Reshaping a nanobody against NADH dehydrogenase assembly factor 3

The nanobody covered a surface where strands and a helix lie side by side on its target, NADH dehydrogenase [ubiquinone] 1 alpha subcomplex assembly factor 3 from Rhodospirillales. That surface mixed nonpolar side chains with charged ones. All structures and binding outcomes described here were predicted by computation, and none was measured in an assay.

Target sequence: MSLDISPEIPVGRQIIQRYGECRFVISELLYKCPVVVFSNKTNIWDVTLLPNDESILGLIPIILDEGHVDLLLLGCGEVISPLTENIRSEFKKKNIIVENMDTGAACRTFNVLIAEDRRVAAALIPVN

Starting nanobody: QVQLQESGGGLVQAGGSLRLSCKASGIISNFILMTWYRQAPGKERELVALIFSSGNKITVDSVKGRFTISRDNVQNTVYLEMNNLKPEDTAVYYCNAFNDELNVFYWGQGTQVTVSS

Computed backbone of the complex, before any changes:
């Protein structure tokens, strides 16, 4: 279910309004694919629904290019593999903490943190 | 019902230390995110530190190196260790817990921290 906090979010900030049925509604736009959500925009994440380690590490340059993100919420579906310490270490070298969780949790947590003007991004795999 | 109870606030001189506690009645492992906020008189509430159920944590730049958030799953308690306190840290400190499955926030009543110069 979507969070009902829209009026308190600054103009131009992304908000994840709905998820499920293999889609997202983010700031009034429909996405039927994996996405990376930043405070000011949403990009397509060109990965399969079961991303491997290389696809996850590929988020690093994408996040660094956007700049000033210190937390990545990784919503890897309903069942995800734990992240290895090698992956977490690579993100930490760039001052990015990775918190992996199910996609629904990531969506809801992103909205909370973006409302608090936190430097957060969410990389999300769609779920039913 | 989940209830959050803060404690550990008080009056302290600049350079001093305090440890705030927030005890949850309920299953703290159901809270994906627990957060300390503060609100100084006449100012908006601001985030201070957050901790995920995984143990991952973030502290805001203004208190980085001085404040440490931690979590004790056995006692269902979240802590904020505050060192080298400054007068600008004076505020009411609030504990918040987010249950993402229910999409519900729980708030404590707040504990006053006063740092005298």
């Amino acid at each position: 279910m979507s969070l009902d906090i829209s009026p308190e979010i600054p103009v131009g900030r992304q908000i994840i309004q709905r998820y499920g049925e293999c889609r997202f509604v983010i700031s009034e736009l429909l996405y039927k694919c994996p996405v990376v959500v930043f405070s000011n925009k949403t990009n397509i994440w060109d990965v399969t629904l079961l991303p491997n380690d290389e696809s996850i590490l590929g988020l690093i340059p994408i996040i660094l290019d956007e700049g000033h993100v210190d937390l990545l919420l990784l919503g890897c579906g309903e069942v995800i593999s734990p992240l290895t310490e090698n992956i977490r270490s690579e993100f930490k070298k760039k001052n990015i903490i990775v918190e992996n969780m199910d996609t629904g949790a990531a969506c809801r947590t992103f909205n909370v943190l973006i409302a608090e003007d936190r430097r957060v991004a969410a990389a999300l795999i769609p779920v039913n | 019902q989940v209830q959050l109870q803060e404690s550990g606030g008080g009056l302290v001189q600049a350079g001093g230390s305090l440890r705030l506690s927030c005890k949850a009645s309920g299953i703290i492992s159901n809270f994906i995110l627990m957060t300390w906020y503060r609100q100084a008189p006449g100012k908006e509430r601001e985030l201070v530190a957050l901790i995920f159920s995984s143990g991952n944590k973030i502290t805001v730049d203004s208190v980085k190196g001085r404040f440490t958030i931690s979590r004790d799953n056995v006692q269902n308690t979240v802590y904020l260790e505050m060192n080298n306190l400054k007068p600008e840290d004076t505020a009411v400190y609030y504990c918040n817990a987010f249950n993402d499955e229910l999409n519900v926030f729980y708030w404590g009543q707040g504990t006053q921290v006063t740092v005298s110069s």

Residues are numbered sequentially along each chain, not by an antibody scheme. The binder's CDR2 lay on the strands, with Phe52 against target Leu71, Leu73 and Met101, and with Ser54 and Asn56 hydrogen-bonded to target Glu99. CDR3 met the target's helix at Arg108 and Val112, while the binder's framework residues Tyr37 and Arg45 engaged target Glu116. Each step was made on the best design so far and compared with it.

Step 1 combined L50E in CDR2 with D100G in CDR3 and scored far below the starting design. Binder Leu50 had grazed target Leu113, while Asp100 had held target Arg108 through a salt bridge and a backbone hydrogen bond. The variant could not be placed reliably. Losing the charge pair and putting an acid beside a leucine were both plausible costs.

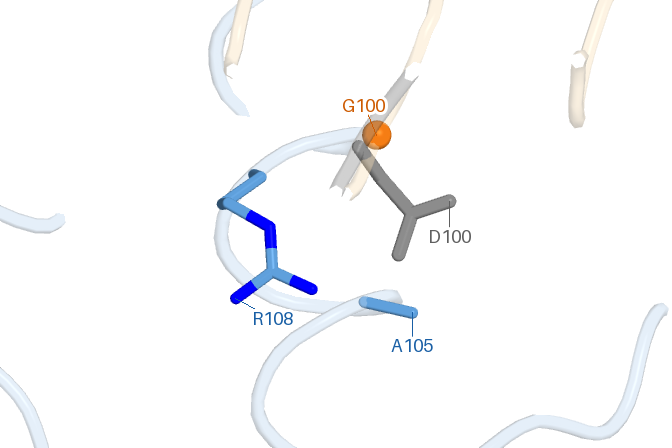
D100G beside target Ala105 and Arg108, with the old side chain in gray, the new residue in orange and target residues in blue. Throughout, dashed lines are the polar contacts of just the one model drawn; a bond that most other predictions lack is treated as absent in the text.

Step 2, F52W with N103D, was predicted to bind far worse. Binder Phe52 had rested on target Leu71, Leu73, Glu99, Met101 and Thr109, and Asn103 in CDR3 on target Arg108. No dependable pose emerged. Tryptophan may have been too bulky for that site, although its effect could not be separated from the new aspartate's.

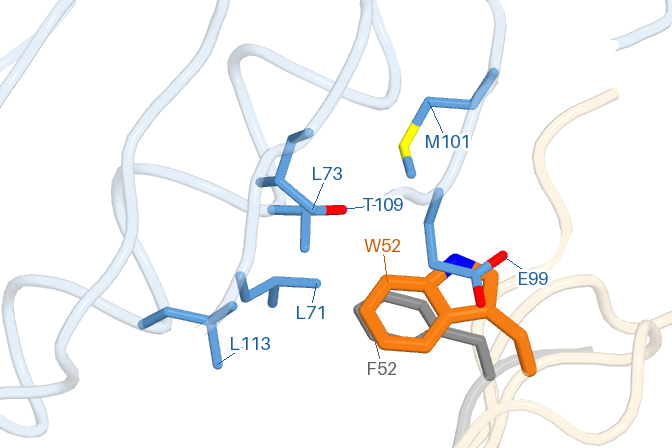
F52W among target Leu71, Leu73, Glu99 and Met101.

In step 3, I58G and D100E were predicted to destabilize the complex greatly. Glycine removed the CDR2 side chain that had leaned on target Leu71, and glutamate lengthened the acid that had paired with target Arg108. Keeping a charge does not guarantee keeping a salt bridge's geometry, but the variant's position was too uncertain to check this.

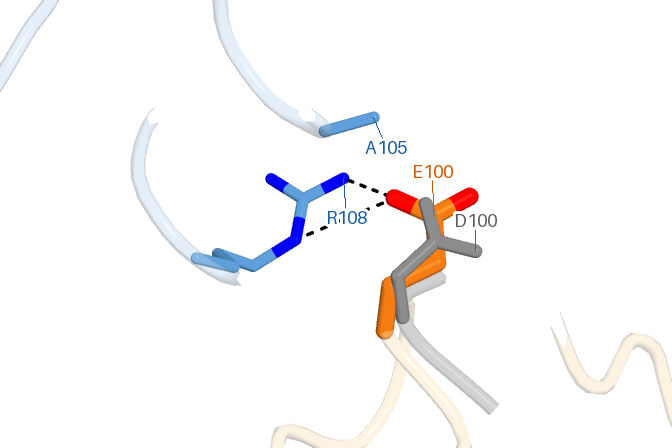
D100E next to target Ala105 and Arg108.

Step 4 paired S54Y with N103Q and underperformed in silico by a wide margin. Binder Ser54 had hydrogen-bonded to target Glu99, and Asn103 had lain against target Arg108. Both replacements were larger and might have crowded these partners, though there was no trustworthy pose to show it.

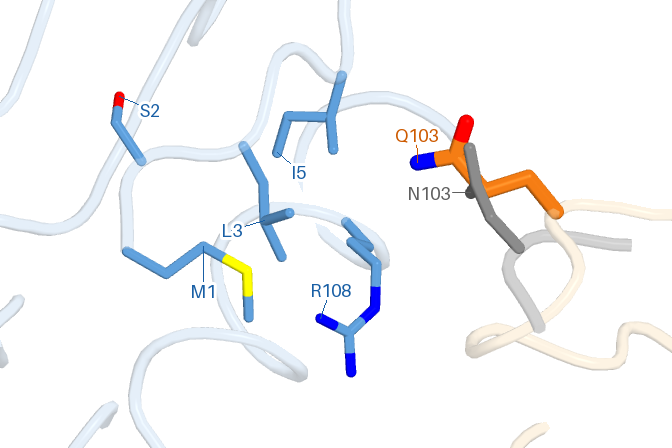
N103Q with target Arg108, Leu3 and Ile5.

S54A and I58K, in step 5, were predicted to impair binding severely. Alanine lacked the hydroxyl that Ser54 had offered target Glu99, and lysine brought a charge where Ile58 had met the nonpolar target Leu71. Either could explain why the variant found no convincing placement. The starting design remained the best design so far.

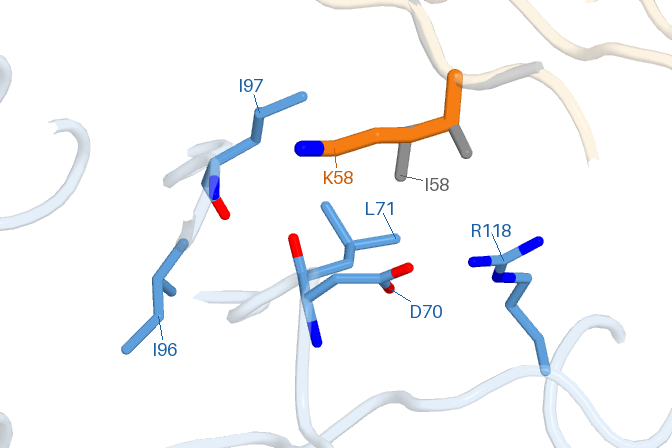
I58K laid onto the earlier design's pose, near target Asp70, Leu71 and Ile97.

Step 6 made the single swap N103V and scored far above the starting design. Where the asparagine had pressed against target Arg108, valine only brushed it, and binder Asp100 now packed against that arginine. The benefit may have come from a small resettling of CDR3, since valine's own contact did not explain it. N103V was carried forward.

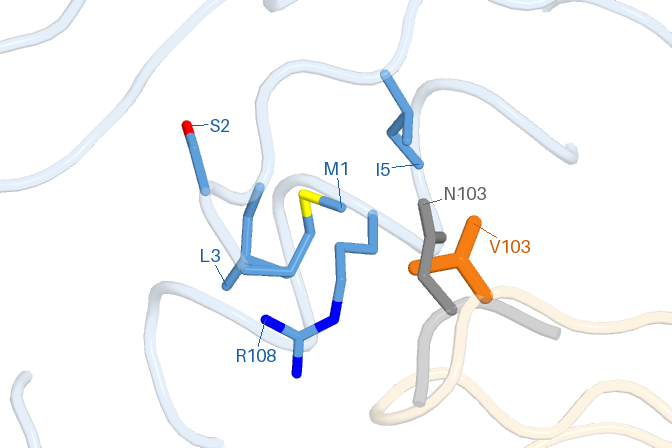
N103V near target Arg108, Leu3 and Ile5.

Step 7 introduced I32H in CDR1 and F98H in CDR3, and predicted binding became far worse. Binder His32 kept the contact that isoleucine had made with target Met101. His98, however, only skimmed target Thr109 and Val112, whereas phenylalanine had sat firmly on Val112. The smaller, more polar ring probably covered the helix less well, though His32 may also have contributed.

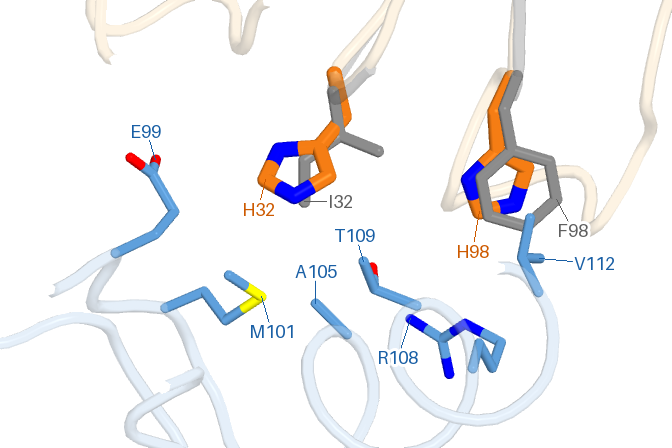
I32H and F98H with target Met101, Thr109 and Val112.

With L33S in CDR1 and K57W in CDR2, step 8 scored far below the best design so far. Serine lost the light touch of Leu33 on target Leu113, while tryptophan, like lysine, hardly reached target Ile97. Binder Ile32 gained packing on target Ala105, and Thr59 a backbone hydrogen bond to target Arg118. These contacts did not account for so large a drop.

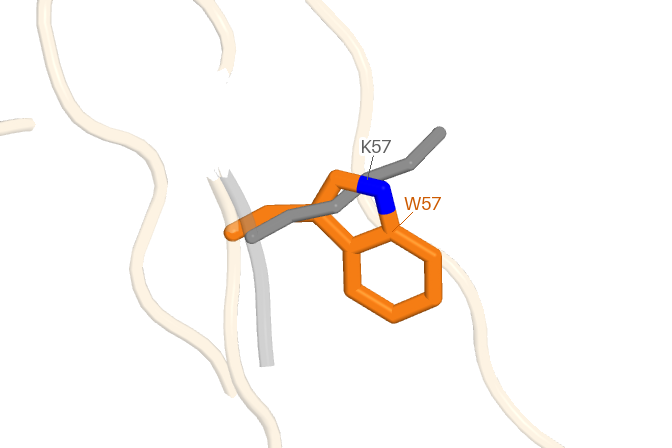
K57W, with no target residue close enough to be drawn.

Step 9 tested F98V alone, and the swap was predicted to destabilize the complex strongly. The binder's ring had covered target Val112, and with valine in its place no reliable pose remained. Because valine is also nonpolar, this suggested that the position needed phenylalanine's reach or flat face as well as its hydrophobicity.

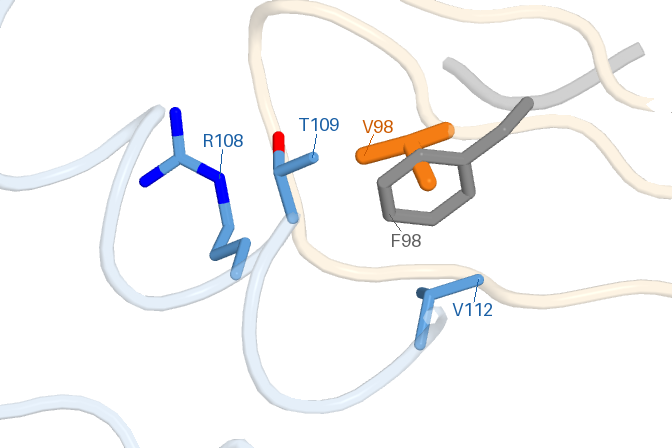
F98V facing target Arg108, Thr109 and Val112.

In step 10, I58L in CDR2 and F105Q in CDR3 outperformed the best design so far in silico. Binder Leu58 reached target Asp70 and Ile97 as well as Leu71, and Gln105 kept phenylalanine's contact with target Val112. Elsewhere, binder Leu33, Leu47 and Phe98 gained packing on target Leu113, Asp117 and Thr109, respectively, while Phe52 left target Thr109 and Asn56 left target Ile97. Leucine branches farther from the backbone than isoleucine and may have fitted the strands better, but neither swap was tested alone. Both were kept alongside N103V.

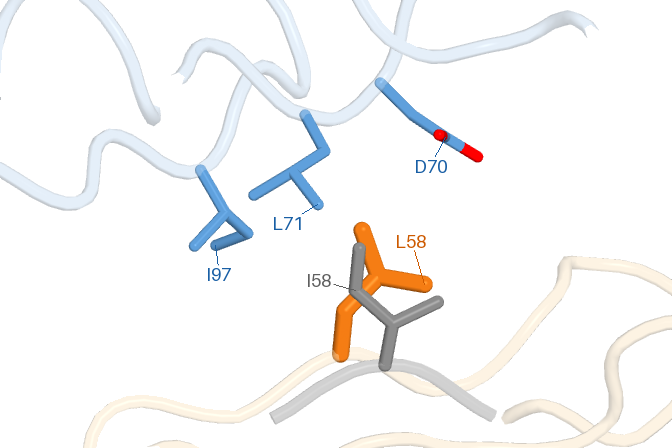
I58L beside target Asp70, Leu71 and Ile97.

Step 11, F52N with F98S, was predicted to impair binding greatly. Binder Phe52 had covered the target's strands, and Phe98 had by then spread over target Arg108, Thr109 and Val112. Small polar side chains presumably could not replace so much nonpolar surface, and the variant had no well-defined position on the target.

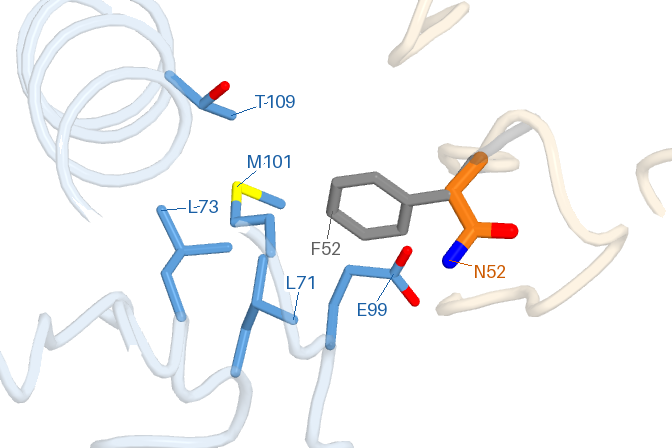
F52N laid onto the earlier design's pose, among target Leu71, Leu73 and Met101.

Step 12 joined F52Y to the reversal L58I and scored far below the best design so far. Its pose was unreliable. Tyrosine added a hydroxyl to the ring lying on target Leu71, Leu73 and Met101, and the reversal removed the leucine that had reached target Asp70 and Ile97. Since earlier designs had docked with Ile58, the hydroxyl was the likelier problem, though this was unproven.

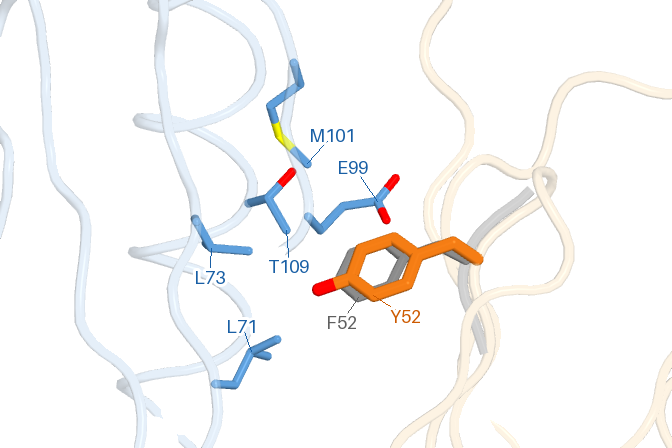
F52Y laid onto the earlier design's pose, near target Leu71, Leu73, Glu99 and Met101.

The swaps of step 13, I32F and S54H, gave a design predicted to bind worse. Binder Phe32 still touched target Met101, and His54 kept the hydrogen bond to target Glu99 while adding packing against it. However, binder Phe52 lost target Leu73, and Asp61 came close to the like-charged target Asp70. The larger side chains may have nudged the binder into a poorer fit.

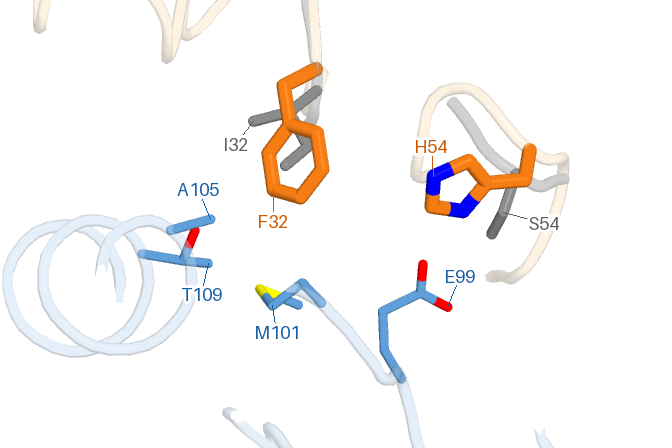
I32F and S54H with target Glu99 and Met101.

Step 14 combined F52Y with F98S and underperformed heavily in silico. It made the ring on the target's strands more polar and removed the ring on the target's helix, leaving no credible pose. Given the result for F98V, losing Phe98 could have been enough, so this step said little about tyrosine itself.

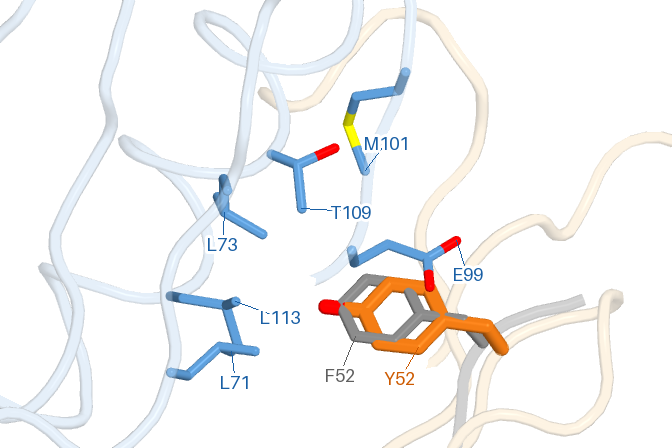
F52Y laid onto the earlier design's pose, with target Leu71, Met101, Thr109 and Leu113.

In step 15, F52H and D100E were predicted to destabilize the complex severely. Histidine offered less nonpolar surface where Phe52 had met the target's leucines, and glutamate replaced an aspartate that had touched target Ala105 and paired with Arg108. As in the earlier step with D100E, the binder could not be placed with confidence, but a second swap again obscured the cause.

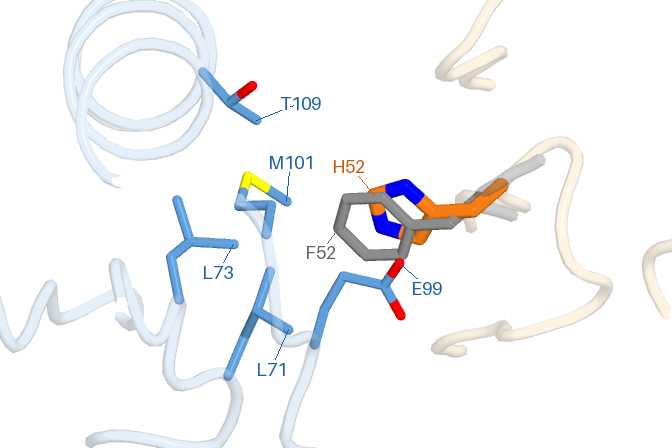
F52H laid onto the earlier design's pose, beside target Leu71, Leu73 and Met101.

Step 16 joined K57T to the reversal V103N and scored above the best design so far. Binder Thr57, like lysine, only grazed target Ile97. Asn103 lay against target Arg108, as valine had also come to do, and Asp100 lost its contact with target Ala105. The contacts did not explain the gain. Threonine may have suited the local backbone, or the earlier advantage of valine may have depended on its surroundings. Both swaps were kept.

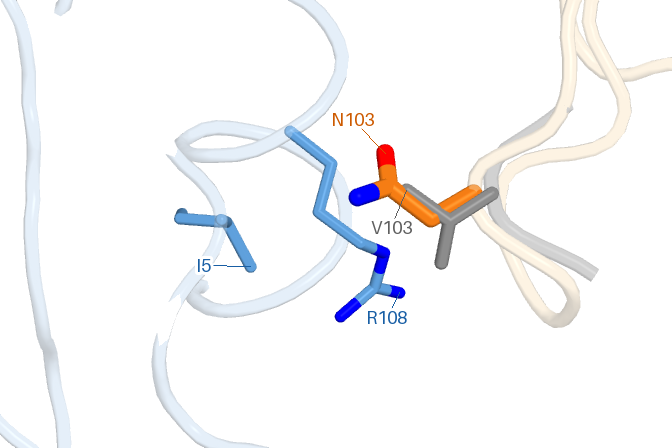
V103N with target Ile5 and Arg108.

Step 17, L58W with F98E, was predicted to bind far worse. Tryptophan may have overfilled the place of Leu58 among target Asp70, Leu71 and Ile97. Glutamate could in principle pair with target Arg108, but it replaced the ring covering target Thr109 and Val112. With no dependable pose, the two effects could not be told apart.

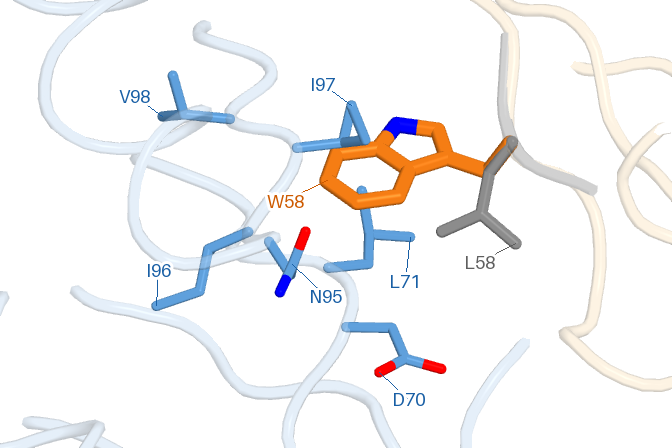
L58W laid onto the earlier design's pose, near target Asp70, Leu71 and Ile97.

The best design overall came from step 16. It differed from the start by K57T, I58L and F105Q, with position 103 back at asparagine. It was predicted to bind far better than the starting nanobody, and its interface was modelled with confidence.

Final nanobody: QVQLQESGGGLVQAGGSLRLSCKASGIISNFILMTWYRQAPGKERELVALIFSSGNTLTVDSVKGRFTISRDNVQNTVYLEMNNLKPEDTAVYYCNAFNDELNVQYWGQGTQVTVSS

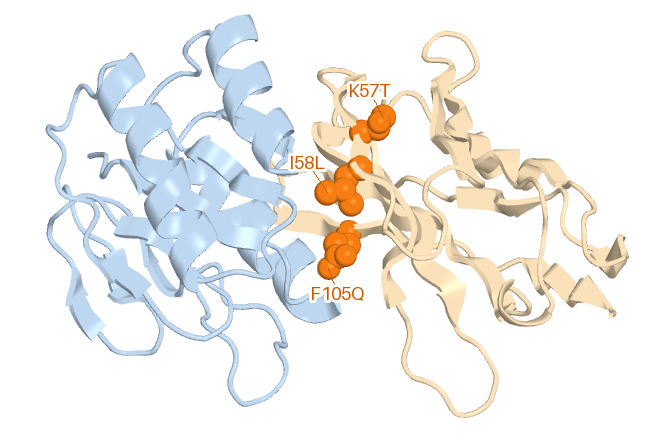
The final complex, with the target in pale blue, the binder in pale orange and the side chains from K57T, I58L and F105Q as orange spheres.

The predictions favored a binder with phenylalanine at both 52 and 98, the first on the target's strands around Leu71, Leu73 and Met101, the second on its helix around Val112. Aliphatic binder residues extended this cover, with Leu58 on target Leu71 and Ile97, Ile32 on target Met101, and Leu33 and Leu50 on target Leu113. The favored design also gave the target's charges partners: binder Ser54 and Asn56 for target Glu99, Asp100 for target Arg108, and Arg45, supported by Tyr37, for target Glu116.

There was more latitude at binder positions 57, 103 and 105, where threonine, asparagine or valine, and glutamine, respectively, appeared in improved designs. The predictions disfavored shrinking Phe98, the one loss traced to a single swap. On the weaker evidence of paired swaps, they also argued against a larger or more polar residue at 52, against glycine, lysine or tryptophan at 58, and against replacing Ile32, Ser54 or Asp100.